Designing a minibinder for an HTH hxlR-type domain-containing protein

The target is an HTH hxlR-type domain-containing protein from Actinomycetota, possibly a single domain of it: MAVLGEPWTALILRDLFIGVTRFDALNAHLGVSRKVLTLRLSRLLDDEIVVKRAYAHRPERFDYILTAKGWQLCDILLAISAWGDQWTTSDAGPPALLHHRRCNHLTTAEIRCSHCGEPLHAADTEVTPLR

The starting binder, our first reference, is: SVSEKVKELEKELKEATSAEALARIAIEMMRYYHSDGASDEDKKALDKLMEQIQKKARELGLAIYLLYFLFKLLPQ

The predicted pose of the binder on its target:
């Protein structure tokens, strides 16, 4: 969870999520030094949250592509967005809305039980240590 | 020395007490970073300013709120 505690890392994940995948595009969009961006992307590569994919040769140019691990972190960001939309917005409503491409509706993230499919709420759970 | 814009952002940071204010400072500095007015000295100061924003959010217990506002307010 240290990854999501760093604002640059979360903003990089947001950009990757919306399709800004090339270094120069990330640098332009985020307003960050190339050194800082390189360091943060290197951390994400090392943690296997992203991988590089070549899209050109001579010279080689790369996209940064979210792994399954990276996409699951983006899902956590959607849950944070759902929470903040409900509890931290002004009377004017949330500053941006989430659109679900598959069903073509405005939407919000929900957490569901992997076994029964019903909504999962922390109050209905207990932690069972394995050690 | 740094521009008047950077000095203004530094002052706003000292006065900010909400996560939304911190996020808007961060967004404004990101917009300024690539502007024609931002010198190399400005850019070094802006990199440090982002670190100070993060530090202040942690000290005030606002880290998750800052994350929310940055996620929602940054233009697409």
């Amino acid at each position: 969870m240290a990854v999501l505690g760093e604002p640059w890392t979360a903003l990089i994940l947001r950009d990757l999520f919306i399709g800004v995948t090339r270094f120069d595009a990330l640098n332009a969009h985020l307003g960050v030094s190339r050194k800082v961006l390189t360091l943060r992307l290197s951390r994400l590569l090392d943690d296997e949250i992203v991988v590089k994919r070549a899209y050109a040769h001579r010279p080689e140019r790369f996209d940064y592509i979210l792994t399954a691990k990276g996409w699951q972190l983006c899902d956590i960001l959607l849950a944070i967005s759902a929470w903040g939309d409900q509890w931290t917005t002004s009377d004017a409503g949330p500053p941006a809305l989430l659109h679900h491409r598959r069903c073509n509706h405005l939407t919000t993230a929900e957490i569901r039980c992997s076994h029964c499919g019903e909504p999962l709420h922390a109050a209905d759970t207990e932690v069972t240590p394995l050690r | 020395s740094v521009s008047e814009k950077v000095k203004e952002l530094e002052k706003e940071l000292k006065e900010a007490t909400s996560a939304e204010a911190l996020a808007r400072i961060a967004i404004e500095m990101m917009r300024y970073y690539h502007s024609d007015g931002a010198s190399d000295e400005d850019k070094k100061a802006l990199d440090k300013l982002m670190e100070q924003i993060q530090k202040k959010a942690r000290e005030l217990g606002l880290a998750i709120y800052l994350l929310y506002f940055l996620f929602k307010l940054l233009p697409q």

All structures and binding outcomes here are computed predictions, not measurements.

Problem: Determine whether predicted binding rises after F69Y/L74I.

Solution: Yes, it rises, and this variant becomes the reference. In binder helix 4, Tyr69 hydrogen-bonds to the backbone of target Thr88, which phenylalanine only grazed, and meets target Pro95. The binder's loop residue Ile74 gives up leucine's contacts with target Leu11 and His29. The added hydroxyl is a plausible benefit, but neither change is tested alone.

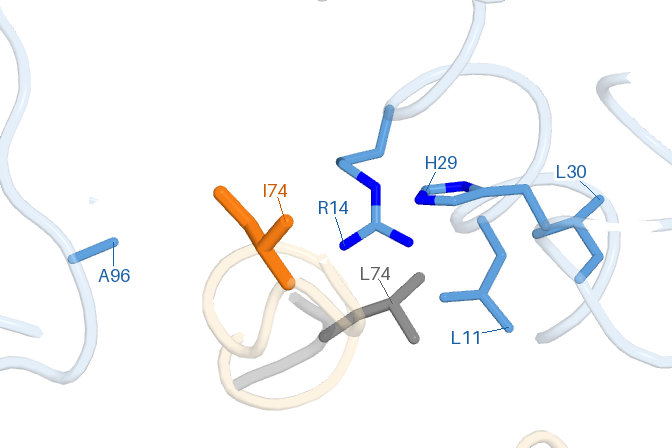
L74I near target Leu11, Arg14 and His29, with the old side chain gray, the new one orange and target residues blue. Throughout, dashed lines are the polar contacts of just the one model drawn; only those that persist from model to model count as bonds in the text.

Problem: Does Y33A/D47E undermine the reference's modelled binding?

Solution: Yes, it undermines it. In binder helix 2, alanine removes a ring that lay against target Gly31 and Val32. In helix 3, the longer Glu47 reaches target Ser33 and Val36, apparently without making up for that lost surface.

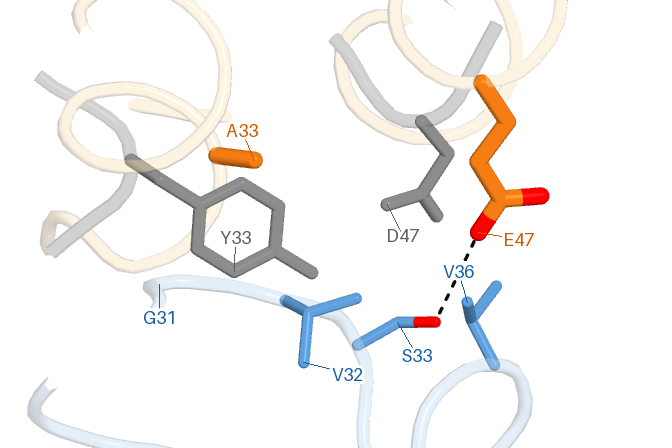
Y33A/D47E beside target Gly31, Val32, Ser33 and Val36.

Problem: What is the net effect on binding of D47N/I64Y/L67F/Y69G?

Solution: A large predicted loss. The variant cannot be placed reliably, so we can only infer why. Larger rings may crowd the places where binder Ile64 meets target Trp83 and binder Leu67 meets target Leu77 and Ile80. Glycine also removes the binder's Tyr69 side chain and tends to loosen helices.

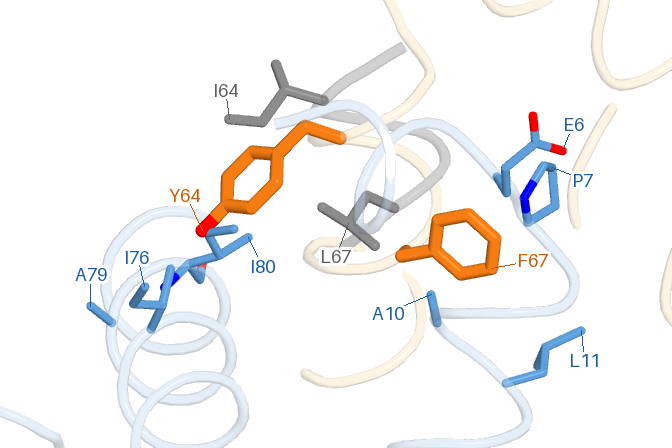
L67F/I64Y laid onto the earlier design's pose, near target Pro7, Ala10 and Ile80.

Problem: What's the likely effect of L70W/K72H?

Solution: Likely a large loss in binding, with no dependable bound structure. In the reference, binder Lys72 forms a salt bridge with target Asp85 and hydrogen-bonds to target Ser81 and Ala96. Histidine, shorter and mostly neutral, probably cannot do the same, and tryptophan may be too bulky beside target Leu11.

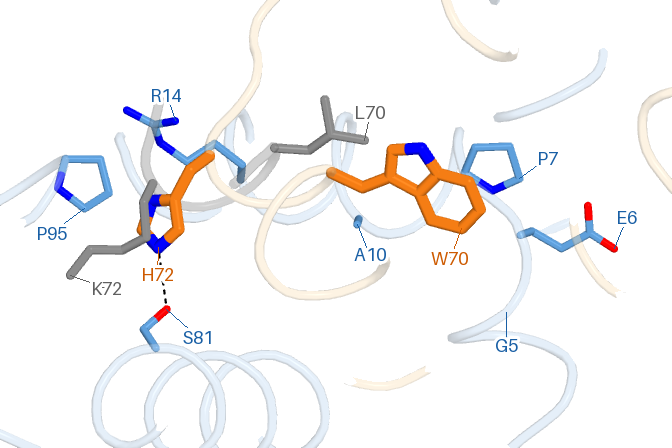
K72H/L70W with target Pro7, Arg14, Ser81 and Pro95.

Problem: Determine whether predicted binding rises after Y32F/Y33S/H34K/Q54F.

Solution: No, it stays about flat, and the reference stands. Binder Ser33 and Lys34 hydrogen-bond to the target backbone at Gly31 and His29, while binder Phe54 lies along target Gly5 to Pro7. These contacts may offset those given up, including target Asn27 and Val32. Binder position 32 makes no lasting contact either way.

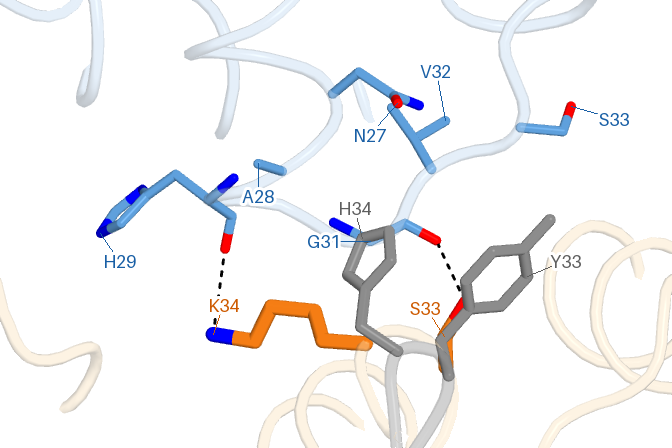
H34K/Y33S along the target stretch from Asn27 to Ser33.

Problem: Does Y33R/Y69F/K72T/P75A undermine the reference's expected binding?

Solution: Yes, severely, and the binder's placement becomes uncertain. Binder Phe69 lacks the hydroxyl for target Thr88, and binder Thr72 has neither the reach nor the charge for target Asp85. Either could matter, as could the other two changes.

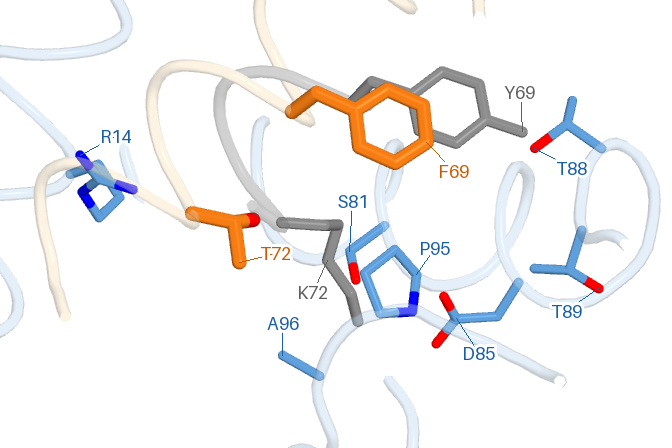
K72T/Y69F laid onto the earlier design's pose, near target Ser81, Asp85 and Thr88.

Problem: What is the net effect of altering the reference with Q54F/K72A?

Solution: A net loss in predicted binding. Binder Ala72 touches only target Pro95, losing the salt bridge and hydrogen bonds. Binder Phe54 stays against target Pro7 but cannot bond to target Gly5. Since Q54F is tolerated within round 5, the missing lysine is the likelier cause.

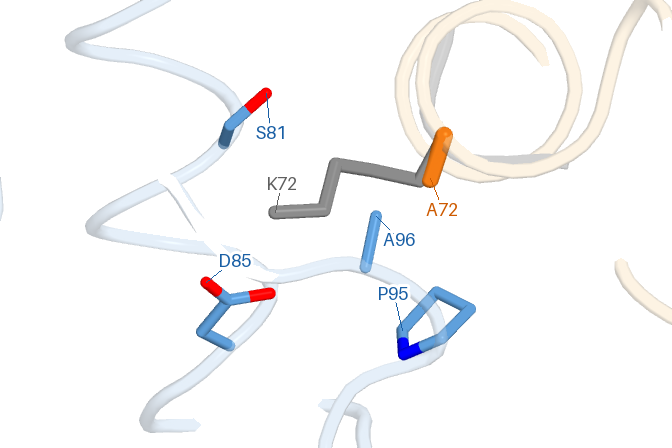
K72A with target Ser81, Asp85, Pro95 and Ala96.

Problem: What's the likely effect of M30Q/Q54F/L67I/L73M?

Solution: Likely a gain in binding, and all four changes enter the reference. Binder Gln30 adds a hydrogen bond to the backbone of target Leu30, and binder Phe54 rests against target Pro7 and Trp8, rings that suit an aromatic partner. Binder Ile67 shifts from target Leu77 and Ile80 to Gly5, while binder Met73 keeps leucine's contacts. We cannot divide the credit.

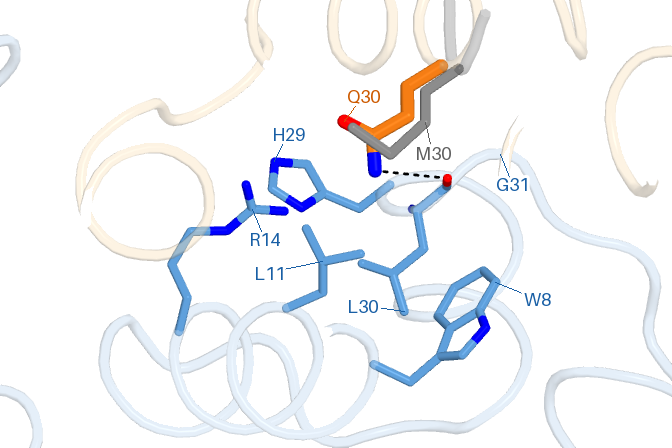
M30Q near target Trp8, Arg14 and Leu30.

Problem: Determine whether modelled binding rises after Q30M/E51Y/K72A/I74P.

Solution: No, it falls. The binder loses the salt bridges from its Glu51 and Lys72 to target Arg40 and Asp85, along with glutamine's bond to target Leu30. Binder Pro74 leaves target Arg14 and Ile18 for Pro95. The new, mostly nonpolar contacts seem a poor trade.

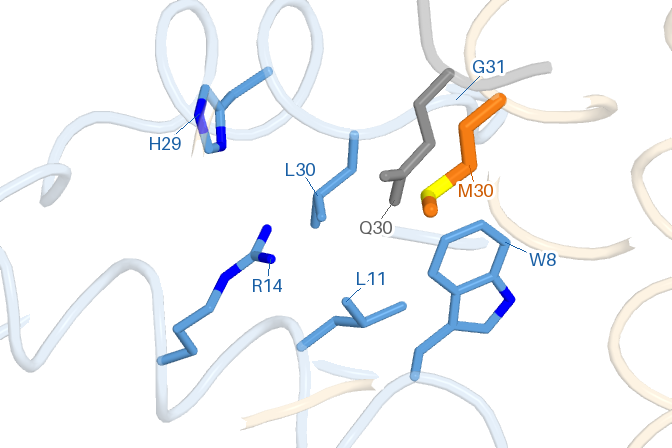
Q30M near target Trp8, Leu11 and Leu30.

Problem: Does H34A/M50Y undermine what the reference is predicted to do well?

Solution: No, it builds on it, and both changes carry forward. Binder Tyr50 keeps methionine's contact with target Trp8, adds target Leu11 and hydrogen-bonds to the backbone of target Leu30. Binder Ala34 drops histidine's bond to target Asn27, but the binder's Tyr33 now bonds to that residue, and its Gln30 switches to target Arg14. Both the new ring and this rearrangement may help.

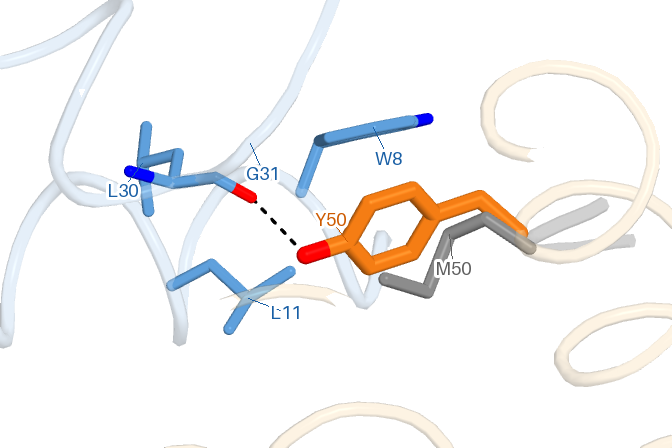
M50Y among target Trp8, Leu11, Leu30 and Gly31.

Problem: What is the net effect on binding of I27Q/Y33A?

Solution: A predicted net loss. Binder Ala33 retains only target Gly31, losing tyrosine's hydrogen bonds to target Asn27 and the Val32 backbone. Binder Ile27 hardly reaches the target to begin with, so the tyrosine is the stronger suspect.

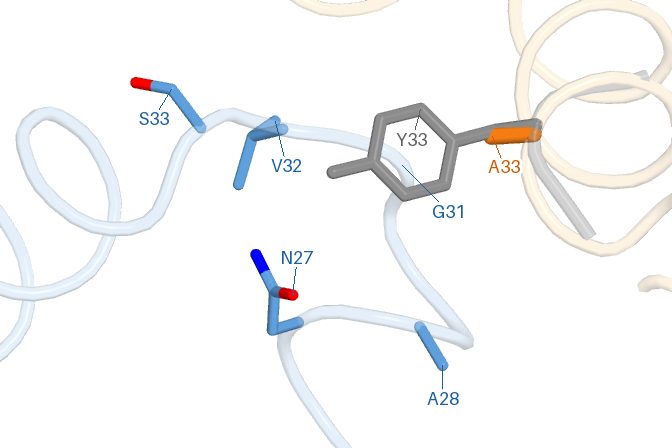
Y33A beside target Asn27, Gly31 and Val32.

Problem: What's the likely effect of I64W/Y68T?

Solution: Likely a loss in binding. Binder Thr68 still meets target Ile80, Ser81 and Gly84, but falls short of Asp85, Thr89 and Pro95, which tyrosine reached. Binder Trp64 adds target Leu4 and Gly5, seemingly too little to replace the hydrogen bonding to Asp85.

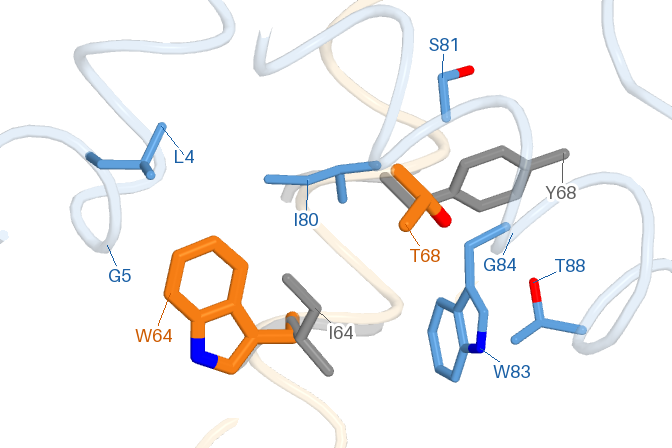
Y68T/I64W with target Leu4, Gly5, Ile80 and Gly84.

Problem: Determine whether predicted binding rises after Y33K/Y65W.

Solution: No, it falls sharply. Binder Lys33 keeps the bond to target Val32 but loses that to Asn27. Binder Trp65 spreads onto target Gly84 and Trp87, yet binder Tyr69 loses its bond to target Thr88. Perhaps the larger ring disturbs its neighbour.

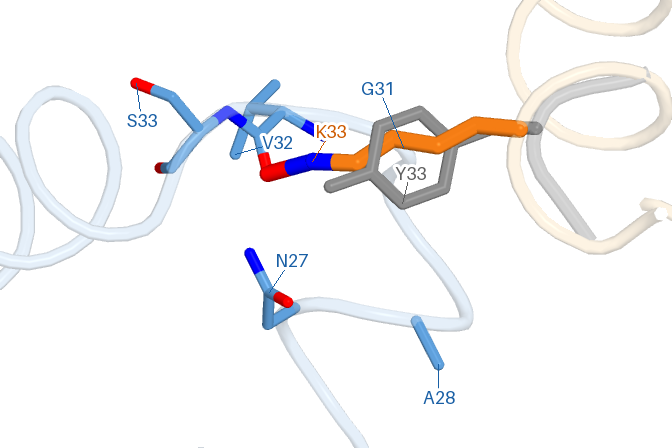
Y33K beside target Asn27, Gly31 and Val32.

Problem: Does E20D/Q30D undermine the reference's computed binding?

Solution: Yes, greatly. Binder position 20 stays clear of the target, which points us to binder Asp30. It still touches target Leu30 but loses glutamine's hydrogen bond to target Arg14. An acid might seem a natural partner for arginine, but this one may be too short.

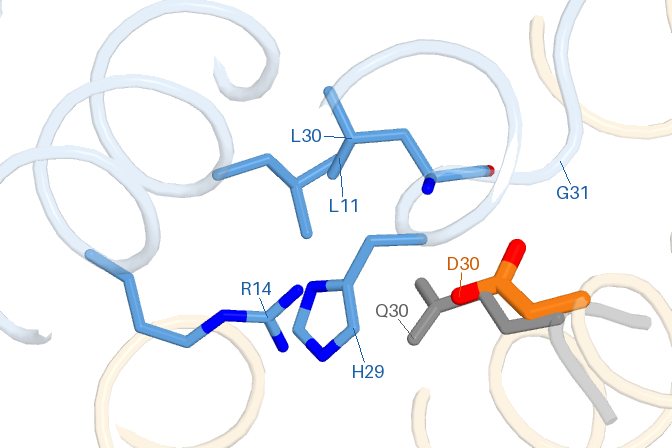
Q30D near target Arg14 and Leu30.

Problem: What is the net effect of Y33S/Y50M/L62Q/K72A?

Solution: A large loss in predicted binding. Binder Ser33 loses target Asn27 and Val32, binder Met50 loses target Leu11 and Leu30, and binder Ala72 loses the salt bridge to target Asp85. Binder position 62 lies off the interface, so the combined damage at the other sites probably explains the fall.

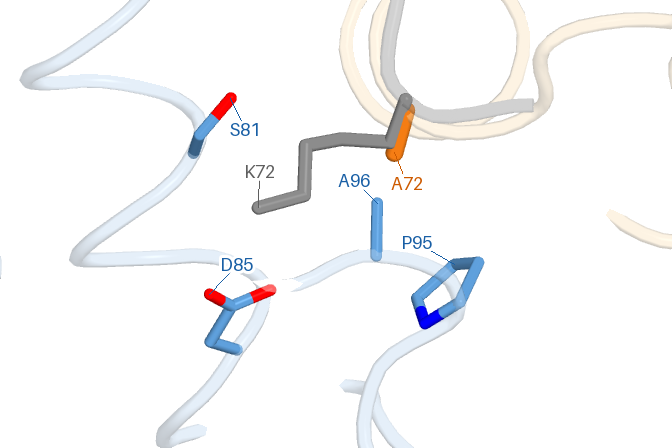
K72A near target Ser81, Asp85 and Pro95.

Problem: What's the likely effect of Y33H/D47L?

Solution: Likely a steep loss in binding. Binder His33 bonds to the backbone of target Ala28 instead of to Asn27 and Val32. Binder Leu47 gains target Trp8 but cannot hydrogen-bond to target Ser33 as aspartate does. Either exchange may be costly.

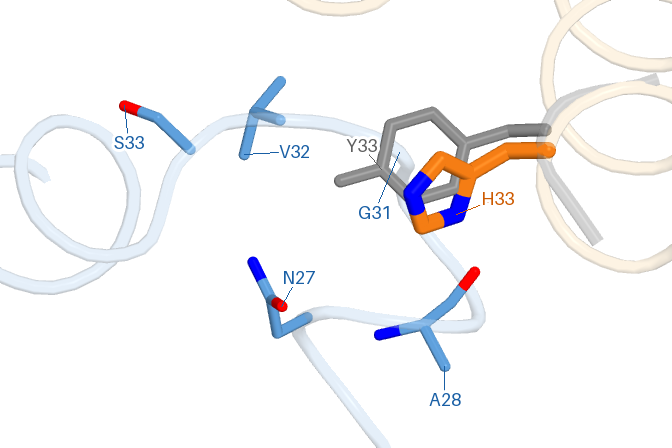
Y33H beside target Asn27, Ala28 and Gly31.

Problem: Determine whether expected binding rises after F54Y/P75K.

Solution: No, it falls a long way. Binder Tyr54 leaves target Trp8 and bonds to the backbone of target Gly5, while binder Lys75 bonds to that of target His29. These local contacts do not explain so large a fall, though the binder's Gln30 and Tyr33 also lose their bonds to target Arg14 and Asn27.

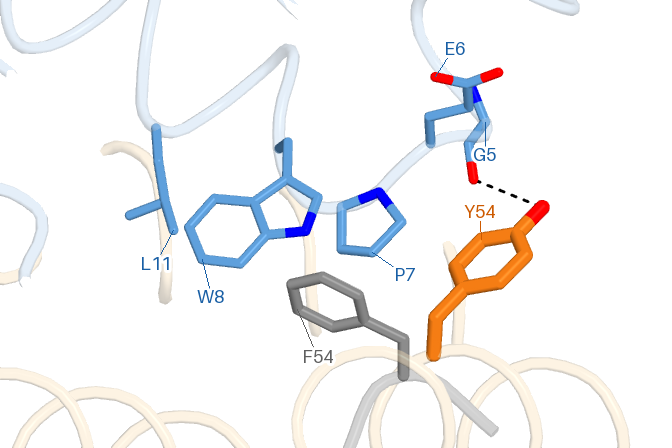
F54Y with target Gly5, Glu6, Pro7 and Trp8.

Problem: Does Y50R/Y69R undermine the reference's modelled binding?

Solution: Yes, badly, and no trustworthy complex emerges. Charged, flexible arginines are presumably poor substitutes for rings that rest against nonpolar target surfaces at Trp8, Leu11 and Pro95.

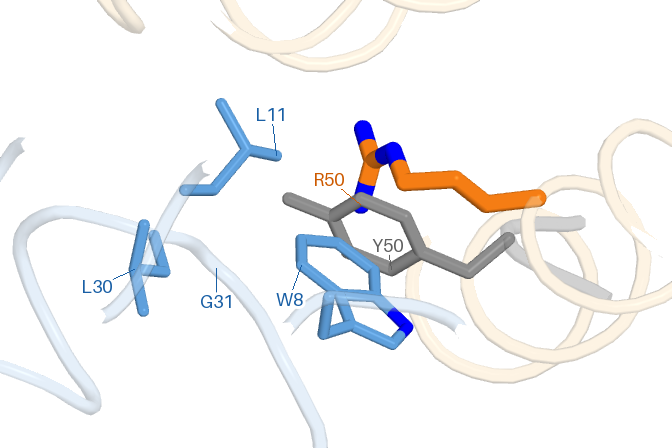
Y50R near target Trp8, Leu11 and Leu30.

Problem: What is the net effect on binding of Y33L/F71Y?

Solution: A large predicted loss, with the bound arrangement unresolved. In the reference, binder Phe71 sits among target Arg14, Phe17, Leu77 and Leu78, a largely hydrophobic site where a hydroxyl may be unwelcome. Binder Leu33 also lacks tyrosine's hydrogen-bonding tip, so either change could be responsible.

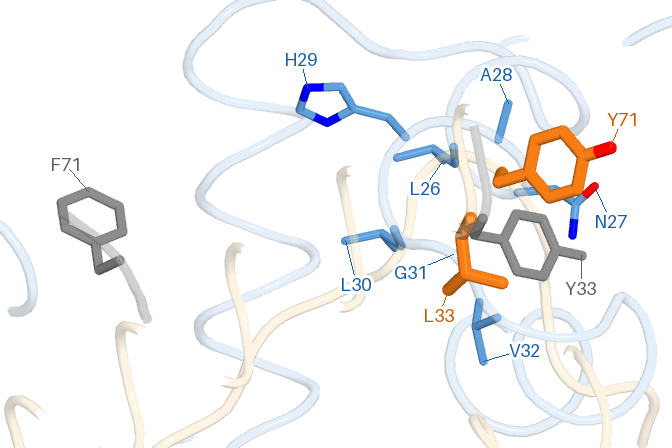
F71Y/Y33L laid onto the earlier design's pose, with target Leu26 through Val32.

The best design overall comes from round 10, carries M30Q/H34A/M50Y/Q54F/L67I/F69Y/L73M/L74I, and has a confidently modelled interface and far better predicted binding than the start: SVSEKVKELEKELKEATSAEALARIAIEMQRYYASDGASDEDKKALDKLYEQIFKKARELGLAIYLIYYLFKMIPQ

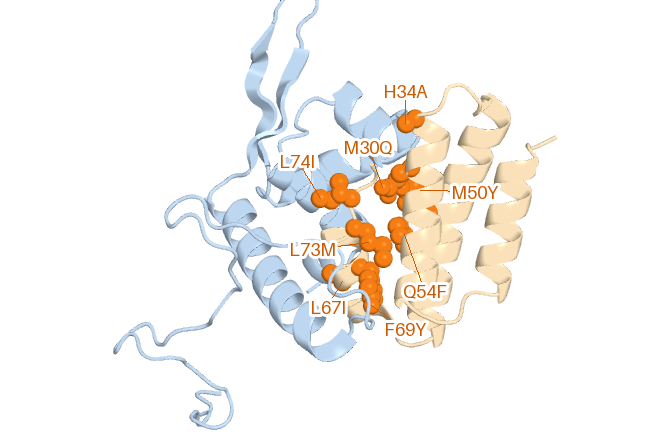
The final complex, with the target pale blue, the binder pale orange and side chains that differ from the start as orange spheres.

What, then, does this target want? In binder helix 4, the predictions favor Tyr68 and Lys72 reaching target Ser81 and Asp85, Tyr69 bonding to the backbone of target Thr88, and Phe71 in the hydrophobic site around target Leu77. In binder helix 3, they favor aromatic Tyr50 and Phe54 around target Trp8, with Asp47 bonding to target Ser33. In binder helix 2, they favor Gln30 for target Arg14, and Tyr33, beside a small Ala34, for target Asn27 and Val32.

Because changes come in groups, each preference is an inference. Still, the predictions favor avoiding shorter side chains at binder positions 30, 68 and 72, arginine at 50 and 69, and added hydroxyls at 54 and 71. They also favor keeping binder Tyr33, whose replacement breaks even only once, alongside other new contacts.